Designing a minibinder against a Flavobacteriales porin

The target is a porin family protein from Flavobacteriales, or possibly one domain of it. Its site consists of beta strands and neighbouring loops.

Target sequence: MKKLLLLIFTIIASSQVKAQFVKEKSINVSVGLGLSAPTDEFDVIGSGFYLQGEYVVDLKSWIDIRPYAGLILTKAEENKDQQGQANYRSTSNAFLIGGKARIKAPIPWISPYIETGIGASIGSFETVTPYTNIDKSGLILHIPFSLGLELGPKHNFDIAFTYYFHPSAKQFAGAAAFGISFPL

The starting binder has 64 residues: MKKLIIRYLRPQLKPQARFLKMFFRKVGKKSGKPLTPDEEEKLDEELEELAEIYLDIFLGVIEA

Here is the predicted structure of the unmutated complex.
């Protein structure tokens, strides 16, 4: 326990030292409902938990760059008694890392945005349908895409619907999430 | 440059609309009111409309 708390404190302290020199940067923390679904459109989903941290570098009022790290954990939604005996499922349990660009309309109080980028997932993925049978672990490529809204007079709250396309796992993993940004 | 950006963004909106649909279907299942096939088709239409609204907003941003 103390070693984990010390690690967390060290990470936080390191972030504070960097923040002393840059005023155009911020940190975003998001939590939400994790979701996973096969790309072949078979009707199964996994659901669970999503967490993300972003380092935000403002370039202009309408575009920023967002290195990110996050976590997605989903479990198969099982209702076996209603659909027979097949064990079709879509699950993701992975650490997410990458970079995004956010393009936004800088409208007071409500700023709609889109994001896209590239990254990698480290973890495990199951995609089992009548058409797909994948059980993959390790490091795989993902492509994120988000639609969202920045909210409030300082645009420091946001809601987003994000997916991470995983071509090698034939799966979309993603989330509906709420985030808070803190200036550095 | 404006038409090129739209050509890249528009195909991304179909998977996003599907993902939003899955979220709303999950909420409906939890409330005990699963969607009928007609309601799902209407939801598909509404989500595609939302995506077109987002594209229109971002056309205005790019033009500014």
């Amino acid at each position: 326990m103390k070693k984990l708390l010390l690690l967390i404190f060290t990470i936080i302290a390191s972030s504070q030292v960097k923040a002393q020199f840059v005023k155009e940067k911020s940190i975003n923390v998001s939590v939400g409902l994790g979701l996973s679904a096969p790309t072949d459109e078979f009707d199964v989903i996994g659901s669970g938990f999503y967490l993300q941290g972003e380092y935000v570098v403002d370039l202009k009022s309408w575009i920023d760059i967002r290195p990110y790290a996050g976590l997605i954990l989903t479990k198969a939604e099982e209702n076996k008694d209603q659909q027979g005996q097949a064990n079709y499922r879509s699950t993701s349990n992975a650490f997410l890392i990458g970079g995004k660009a956010r393009i936004k309309a800088p409208i007071p109080w409500i700023s709609p945005y889109i994001e896209t980028g590239i990254g990698a997932s480290i973890g495990s993925f199951e995609t089992v349908t009548p058409y797909t049978n994948i059980d993959k672990s390790g490091l795989i490529l993902h492509i994120p895409f988000s639609l969202g809204l920045e909210l409030g007079p300082k645009h420091n709250f946001d809601i987003a619907f994000t997916y991470y396309f995983h071509p090698s796992a034939k799966q979309f993993a993603g989330a509906a999430a709420f985030g808070i940004s803190f200036p550095l | 440059m404006k038409k090129l950006i739209i050509r890249y963004l528009r195909p991304q909106l179909k998977p996003q609309a599907r993902f939003l649909k899955m979220f709303f279907r999950k909420v409906g299942k939890k409330s005990g009111k699963p969607l009928t096939p007609d309601e799902e088709e209407k939801l598909d239409e509404e989500l595609e409309e939302l995506a077109e609204i987002y594209l229109d907003i971002f056309l205005g941003v790019i033009e500014a």

All structures and binding changes here are a computer model's predictions, not laboratory observations. The starting design, which the model cannot place reliably on the target, is the first running best. Each candidate adds binder mutations to the running best and is compared with it.

What happens with arginine 18 to glutamine and tyrosine 54 to glutamine?

Result: The candidate ranks worse and is dropped. Its placement is as uncertain as before, so contacts cannot explain why.

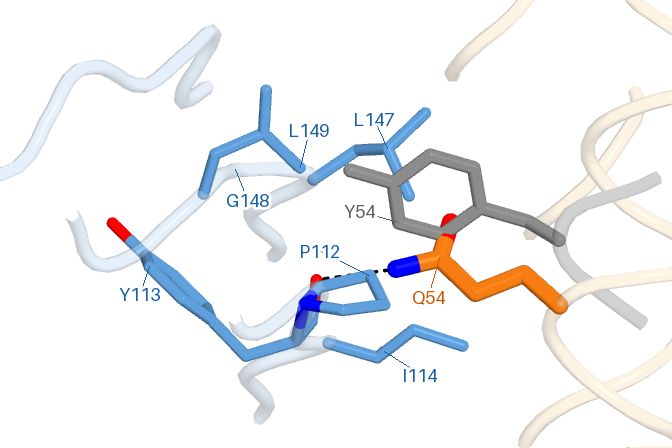
Tyrosine 54 to glutamine near target Pro112, Leu147 and Gly148, with the old side chain gray, the new orange and target residues blue. Throughout, dashed lines are the polar contacts of just the one model drawn; the text goes by what most predictions agree on, which may be fewer bonds.

What about proline 15 to histidine and glutamine 16 to tyrosine?

Result: A predicted gain makes this the running best. The binder now docks convincingly, with His15 in its first helix against target Tyr163 and Phe172. Tyr16 covers target Phe145, Leu147, Phe161 and Tyr163 and hydrogen bonds to the target backbone. Removing proline may steady the helix, while both rings plausibly suit this aromatic patch.

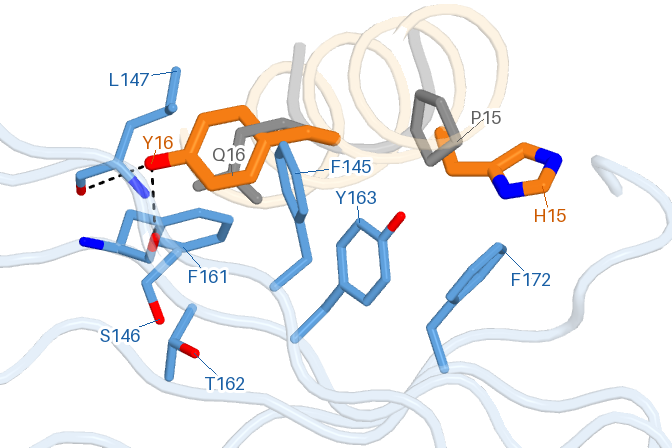
Proline 15 to histidine and glutamine 16 to tyrosine beside target Phe145, Phe161, Tyr163 and Phe172.

How do leucine 13 to phenylalanine and isoleucine 62 to arginine fare?

Result: They come out behind in the prediction and are discarded. Leu13 lies against target Phe145 and Leu147, and Ile62, in the second helix, grazes target Trp62. After the mutations, docking becomes unreliable. Extra bulk or charge may fit these nonpolar spots poorly.

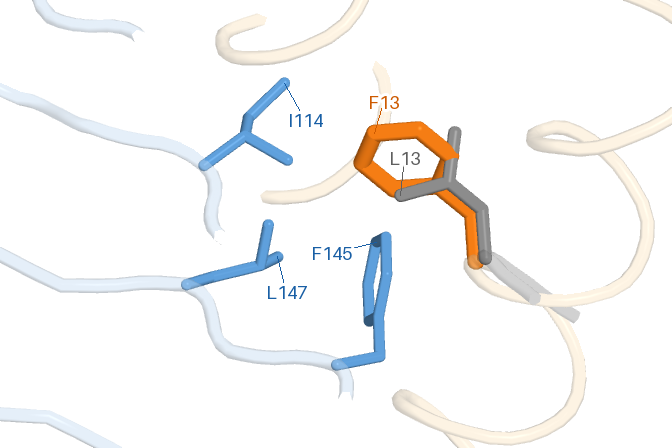
Leucine 13 to phenylalanine near target Ile114, Phe145 and Leu147.

What follows from methionine 22 to alanine and valine 61 to proline?

Result: The pair ranks worse and is dropped. Met22 meets target Ala37, and Val61 meets target Trp62, Ile103 and Ala105, but the candidate has no dependable placement. Proline may disrupt the end of the second helix.

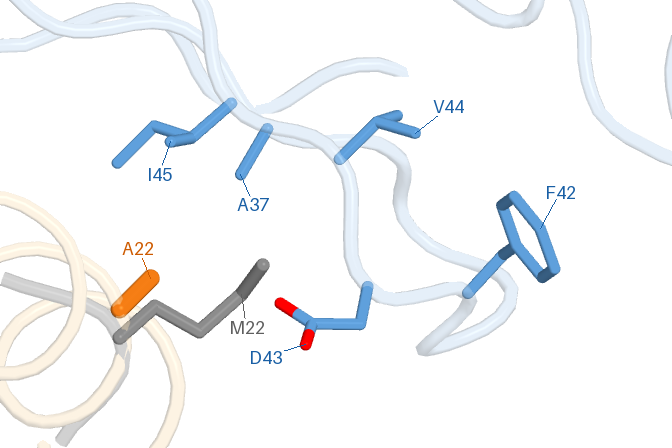
Methionine 22 to alanine near target Ala37, Phe42 and Ile45.

How about tyrosine 16 to methionine and lysine 26 to aspartate?

Result: This is expected to be a stronger binder and becomes the running best. Met16 gives up tyrosine's hydrogen bonds but covers the same patch plus target Thr162, suggesting that flexible nonpolar bulk suffices. Asp26 still meets target Ile45, while the salt bridge to target Glu77 passes from binder position 26 to Lys29.

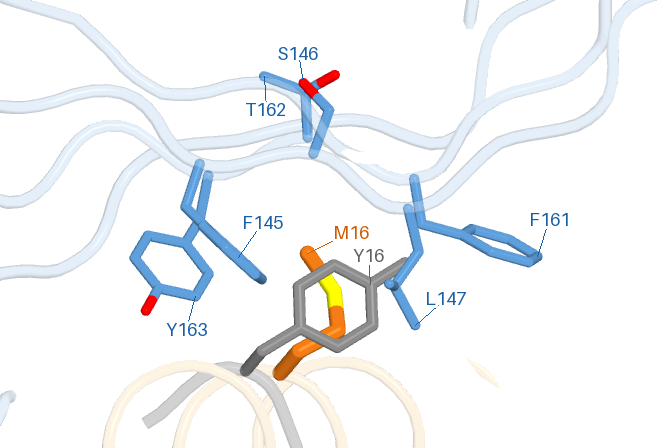
Tyrosine 16 to methionine among target Phe145, Leu147, Phe161, Thr162 and Tyr163.

What do methionine 22 to alanine and phenylalanine 23 to leucine bring?

Result: They bring a predicted loss and are not kept. Met22 rests against target Ala37 and Ile45, whereas alanine only brushes Leu35 and Ile45. Leu23 keeps target Leu35 and trades Leu33 and Ala176 for Phe161. Shrinking both neighbours may leave this surface poorly covered.

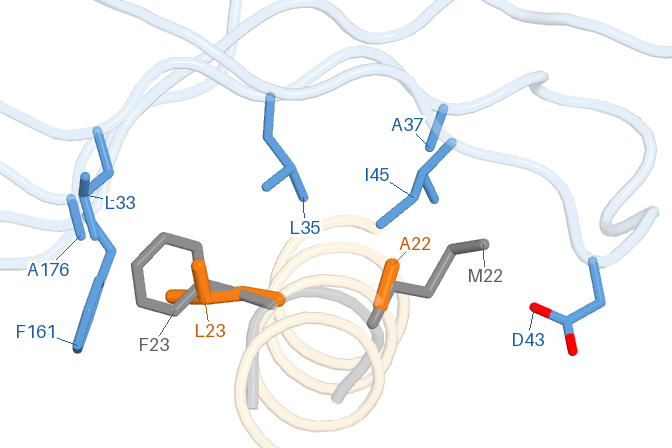
Methionine 22 to alanine and phenylalanine 23 to leucine near target Leu33, Leu35, Ile45 and Ala176.

Where do isoleucine 57 to alanine and phenylalanine 58 to valine lead?

Result: The candidate ranks better and becomes the running best. Ala57 releases target Pro112. Phe58 spans target Ile103, Lys104, Pro112, Tyr113 and Ile114, while valine retains only Ile114. These losses do not explain the gain, though smaller residues may let the helices settle: binder Phe23 now reaches target Phe161, and Val61 reaches target Trp62.

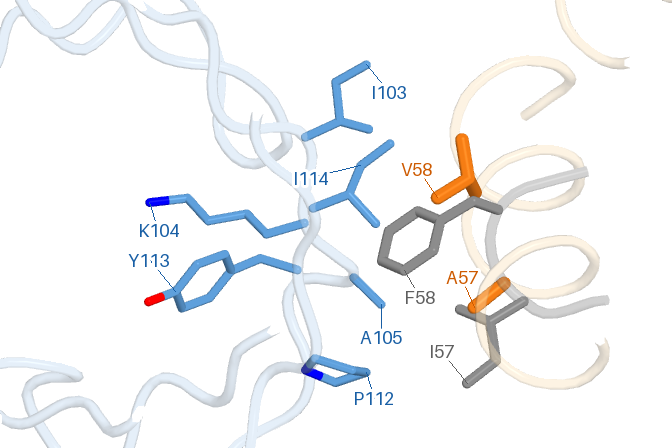
Isoleucine 57 to alanine and phenylalanine 58 to valine near target Ile103, Pro112 and Ile114.

What comes of phenylalanine 23 to leucine and lysine 30 to glutamine?

Result: This pair is inferior by the score and is set aside. Leu23 keeps target Leu35 and Phe161 but misses Ala176, and Gln30 loses lysine's hydrogen bond to target Ser47. Either shortened reach could be responsible.

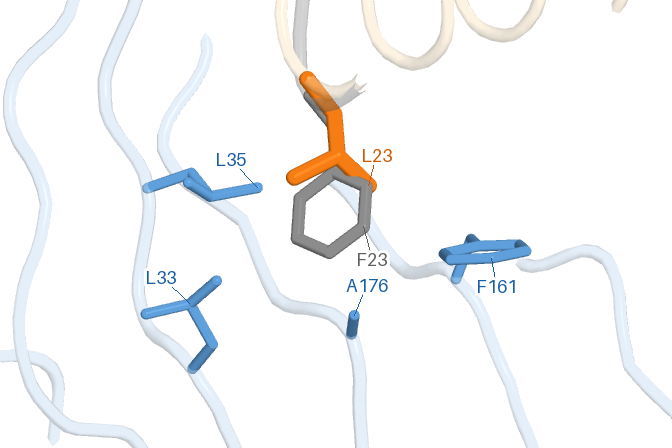
Phenylalanine 23 to leucine near target Leu35, Phe161 and Ala176.

How do arginine 18 to glutamine and leucine 20 to glutamine compare?

Result: They come out ahead in the prediction and join the running best. Gln18 surrenders a salt bridge with target Glu41, and Gln20 meets target Phe161 as leucine does. Neither explains the gain directly, but other contacts shift, bringing binder Phe24 to target Phe161 and Leu50 to target Leu147.

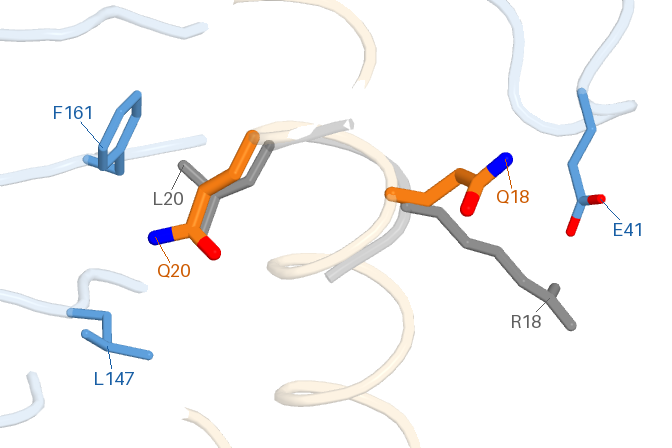
Arginine 18 to glutamine and leucine 20 to glutamine near target Glu41 and Phe161.

What about phenylalanine 19 to tyrosine and glutamine 20 to leucine?

Result: A weaker binder is expected, so neither is kept. Tyr19 stays among target Leu35, Tyr163, Phe172 and Gly174 and adds hydrogen bonds to the backbone, which may not repay burying its hydroxyl. Leu20 still meets target Phe161, but binder Phe24 loses that contact, so the reversal at position 20 could also matter.

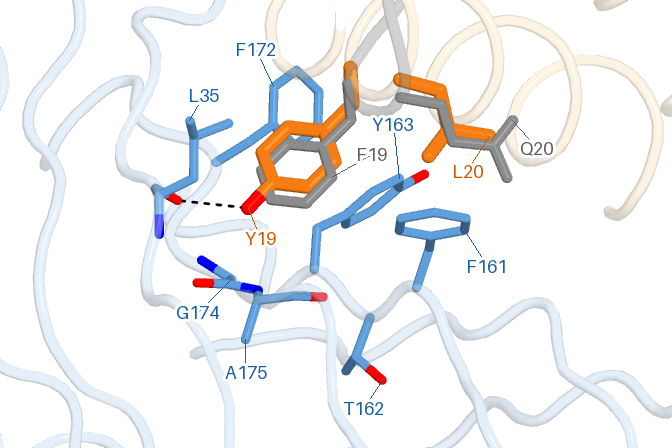
Phenylalanine 19 to tyrosine and glutamine 20 to leucine near target Leu35, Phe161, Tyr163 and Gly174.

What happens with tyrosine 54 to glutamine and isoleucine 62 to leucine?

Result: The predicted loss is large, and both are dropped. Gln54 keeps the hydrogen bond to the backbone of target Gly148 but loses the ring's packing against Tyr113 and Gly148. Leu62 meets target Trp62 more fully. Both candidates with Gln54 rank worse, suggesting the ring matters, although neither tests it alone.

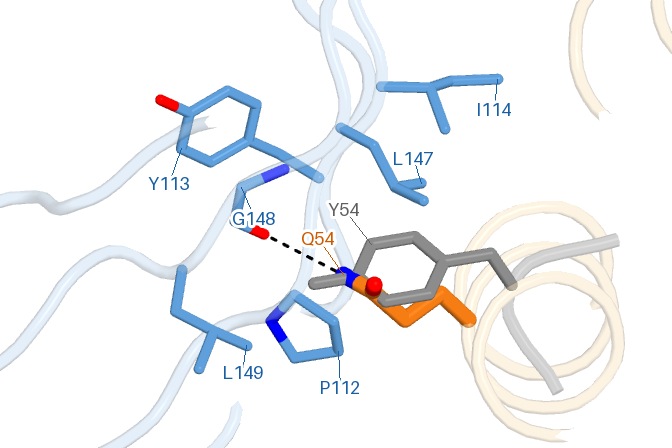
Tyrosine 54 to glutamine among target Pro112, Tyr113, Leu147 and Gly148.

How do tyrosine 8 to arginine and glutamine 12 to asparagine fare?

Result: The candidate ranks far worse and is discarded. Tyr8 leans against and hydrogen bonds to target Thr116, whereas arginine finds no lasting partner. Asn12 preserves glutamine's contacts with target Phe145 and Tyr163, but binder Leu9 loses target Ile114 and Phe145. This end of the first helix probably loses an anchor.

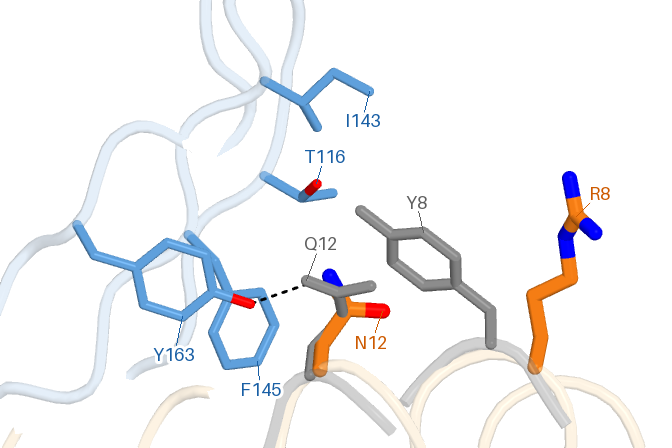
Tyrosine 8 to arginine and glutamine 12 to asparagine near target Thr116, Phe145 and Tyr163.

What do methionine 22 to alanine and alanine 64 to glutamine bring?

Result: The pair is superior by the score and enters the running best. Position 22 exchanges target Ala37 and Ile45 for Phe42, which binder Gln18 and Phe19 now also meet. Terminal position 64 has no persistent contact either way. Alanine may make room for that target ring, but its earlier losing pairings suggest that any benefit depends on context.

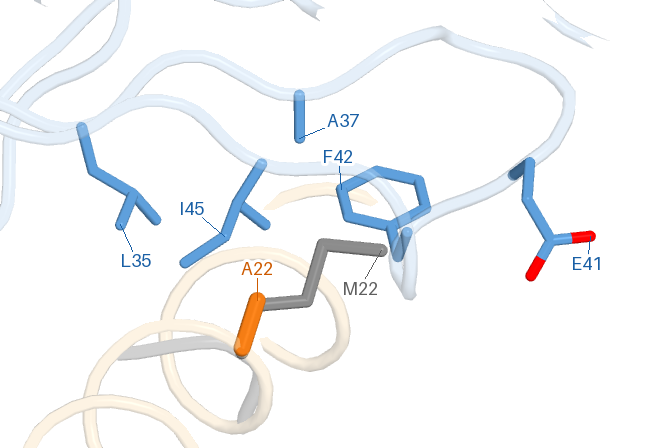
Methionine 22 to alanine near target Ala37, Phe42 and Ile45.

Where do aspartate 26 to leucine and glutamate 46 to isoleucine lead?

Result: The prediction is about level, so the running best stays. Leu26 keeps target Ile45 and removes a like charge beside target Glu77. Binder Lys30 swaps its bond with target Ser47 for a salt bridge to Glu77, perhaps an even trade. Position 46 makes no regular target contact before or after.

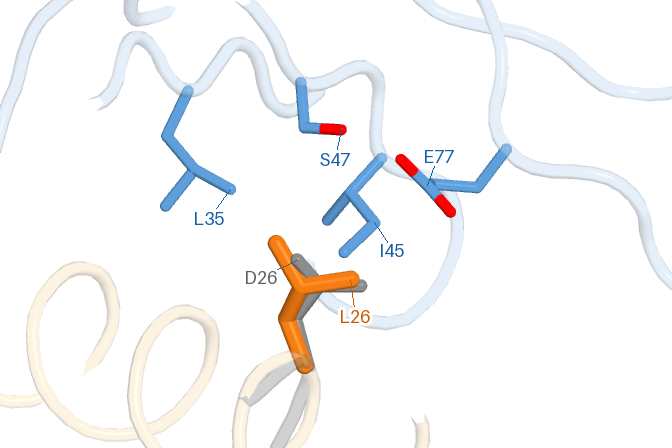
Aspartate 26 to leucine near target Ile45, Ser47 and Glu77.

What comes of phenylalanine 23 to threonine and aspartate 26 to leucine?

Result: The candidate ranks about the same and is not adopted. Thr23 keeps target Phe161 and exchanges Leu33 and Ala176 for Leu35, while Leu26 and Lys30 behave as in the previous candidate. A ring at position 23 therefore seems dispensable here.

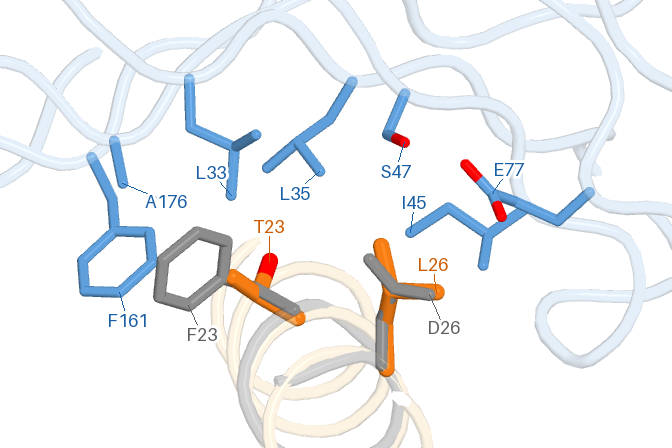
Phenylalanine 23 to threonine and aspartate 26 to leucine near target Leu35, Ile45, Glu77 and Phe161.

The overall best design, which ranks far better than the start and has a confidently predicted interface, is: MKKLIIRYLRPQLKHMAQFQKAFFRDVGKKSGKPLTPDEEEKLDEELEELAEIYLDAVLGVIEQ

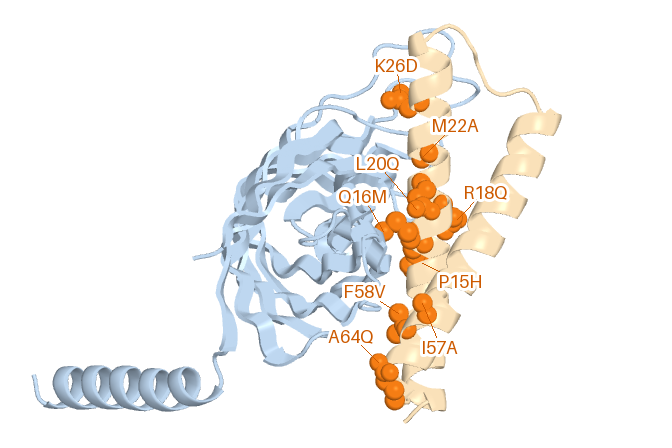
The final complex, with the target pale blue, the binder pale orange and side chains that differ from the start as orange spheres.

What does this target want from a binder? The predictions favor nonpolar and aromatic side chains across its strands. On the first helix, His15, Met16 and Phe19 cover the patch around target Phe145, Phe161, Tyr163 and Phe172, supported by Leu9, Gln12 and Leu13. Tyr8 at target Thr116 and Tyr54 at target Tyr113 and Gly148 each combine a ring with a hydrogen bond, and the largest predicted losses accompany their replacement.

Around this core, the predictions favor small residues at binder positions 22, 57 and 58 and glutamine at 18 and 20, with some latitude at 23 and 26. They disfavor proline at 15 or 61, tyrosine at 19, leucine at 23, and phenylalanine at 13 combined with arginine at 62. Extra hydrogen bonds or salt bridges do not reliably improve the ranking. Because every mutation comes paired with another, these individual preferences remain inferences.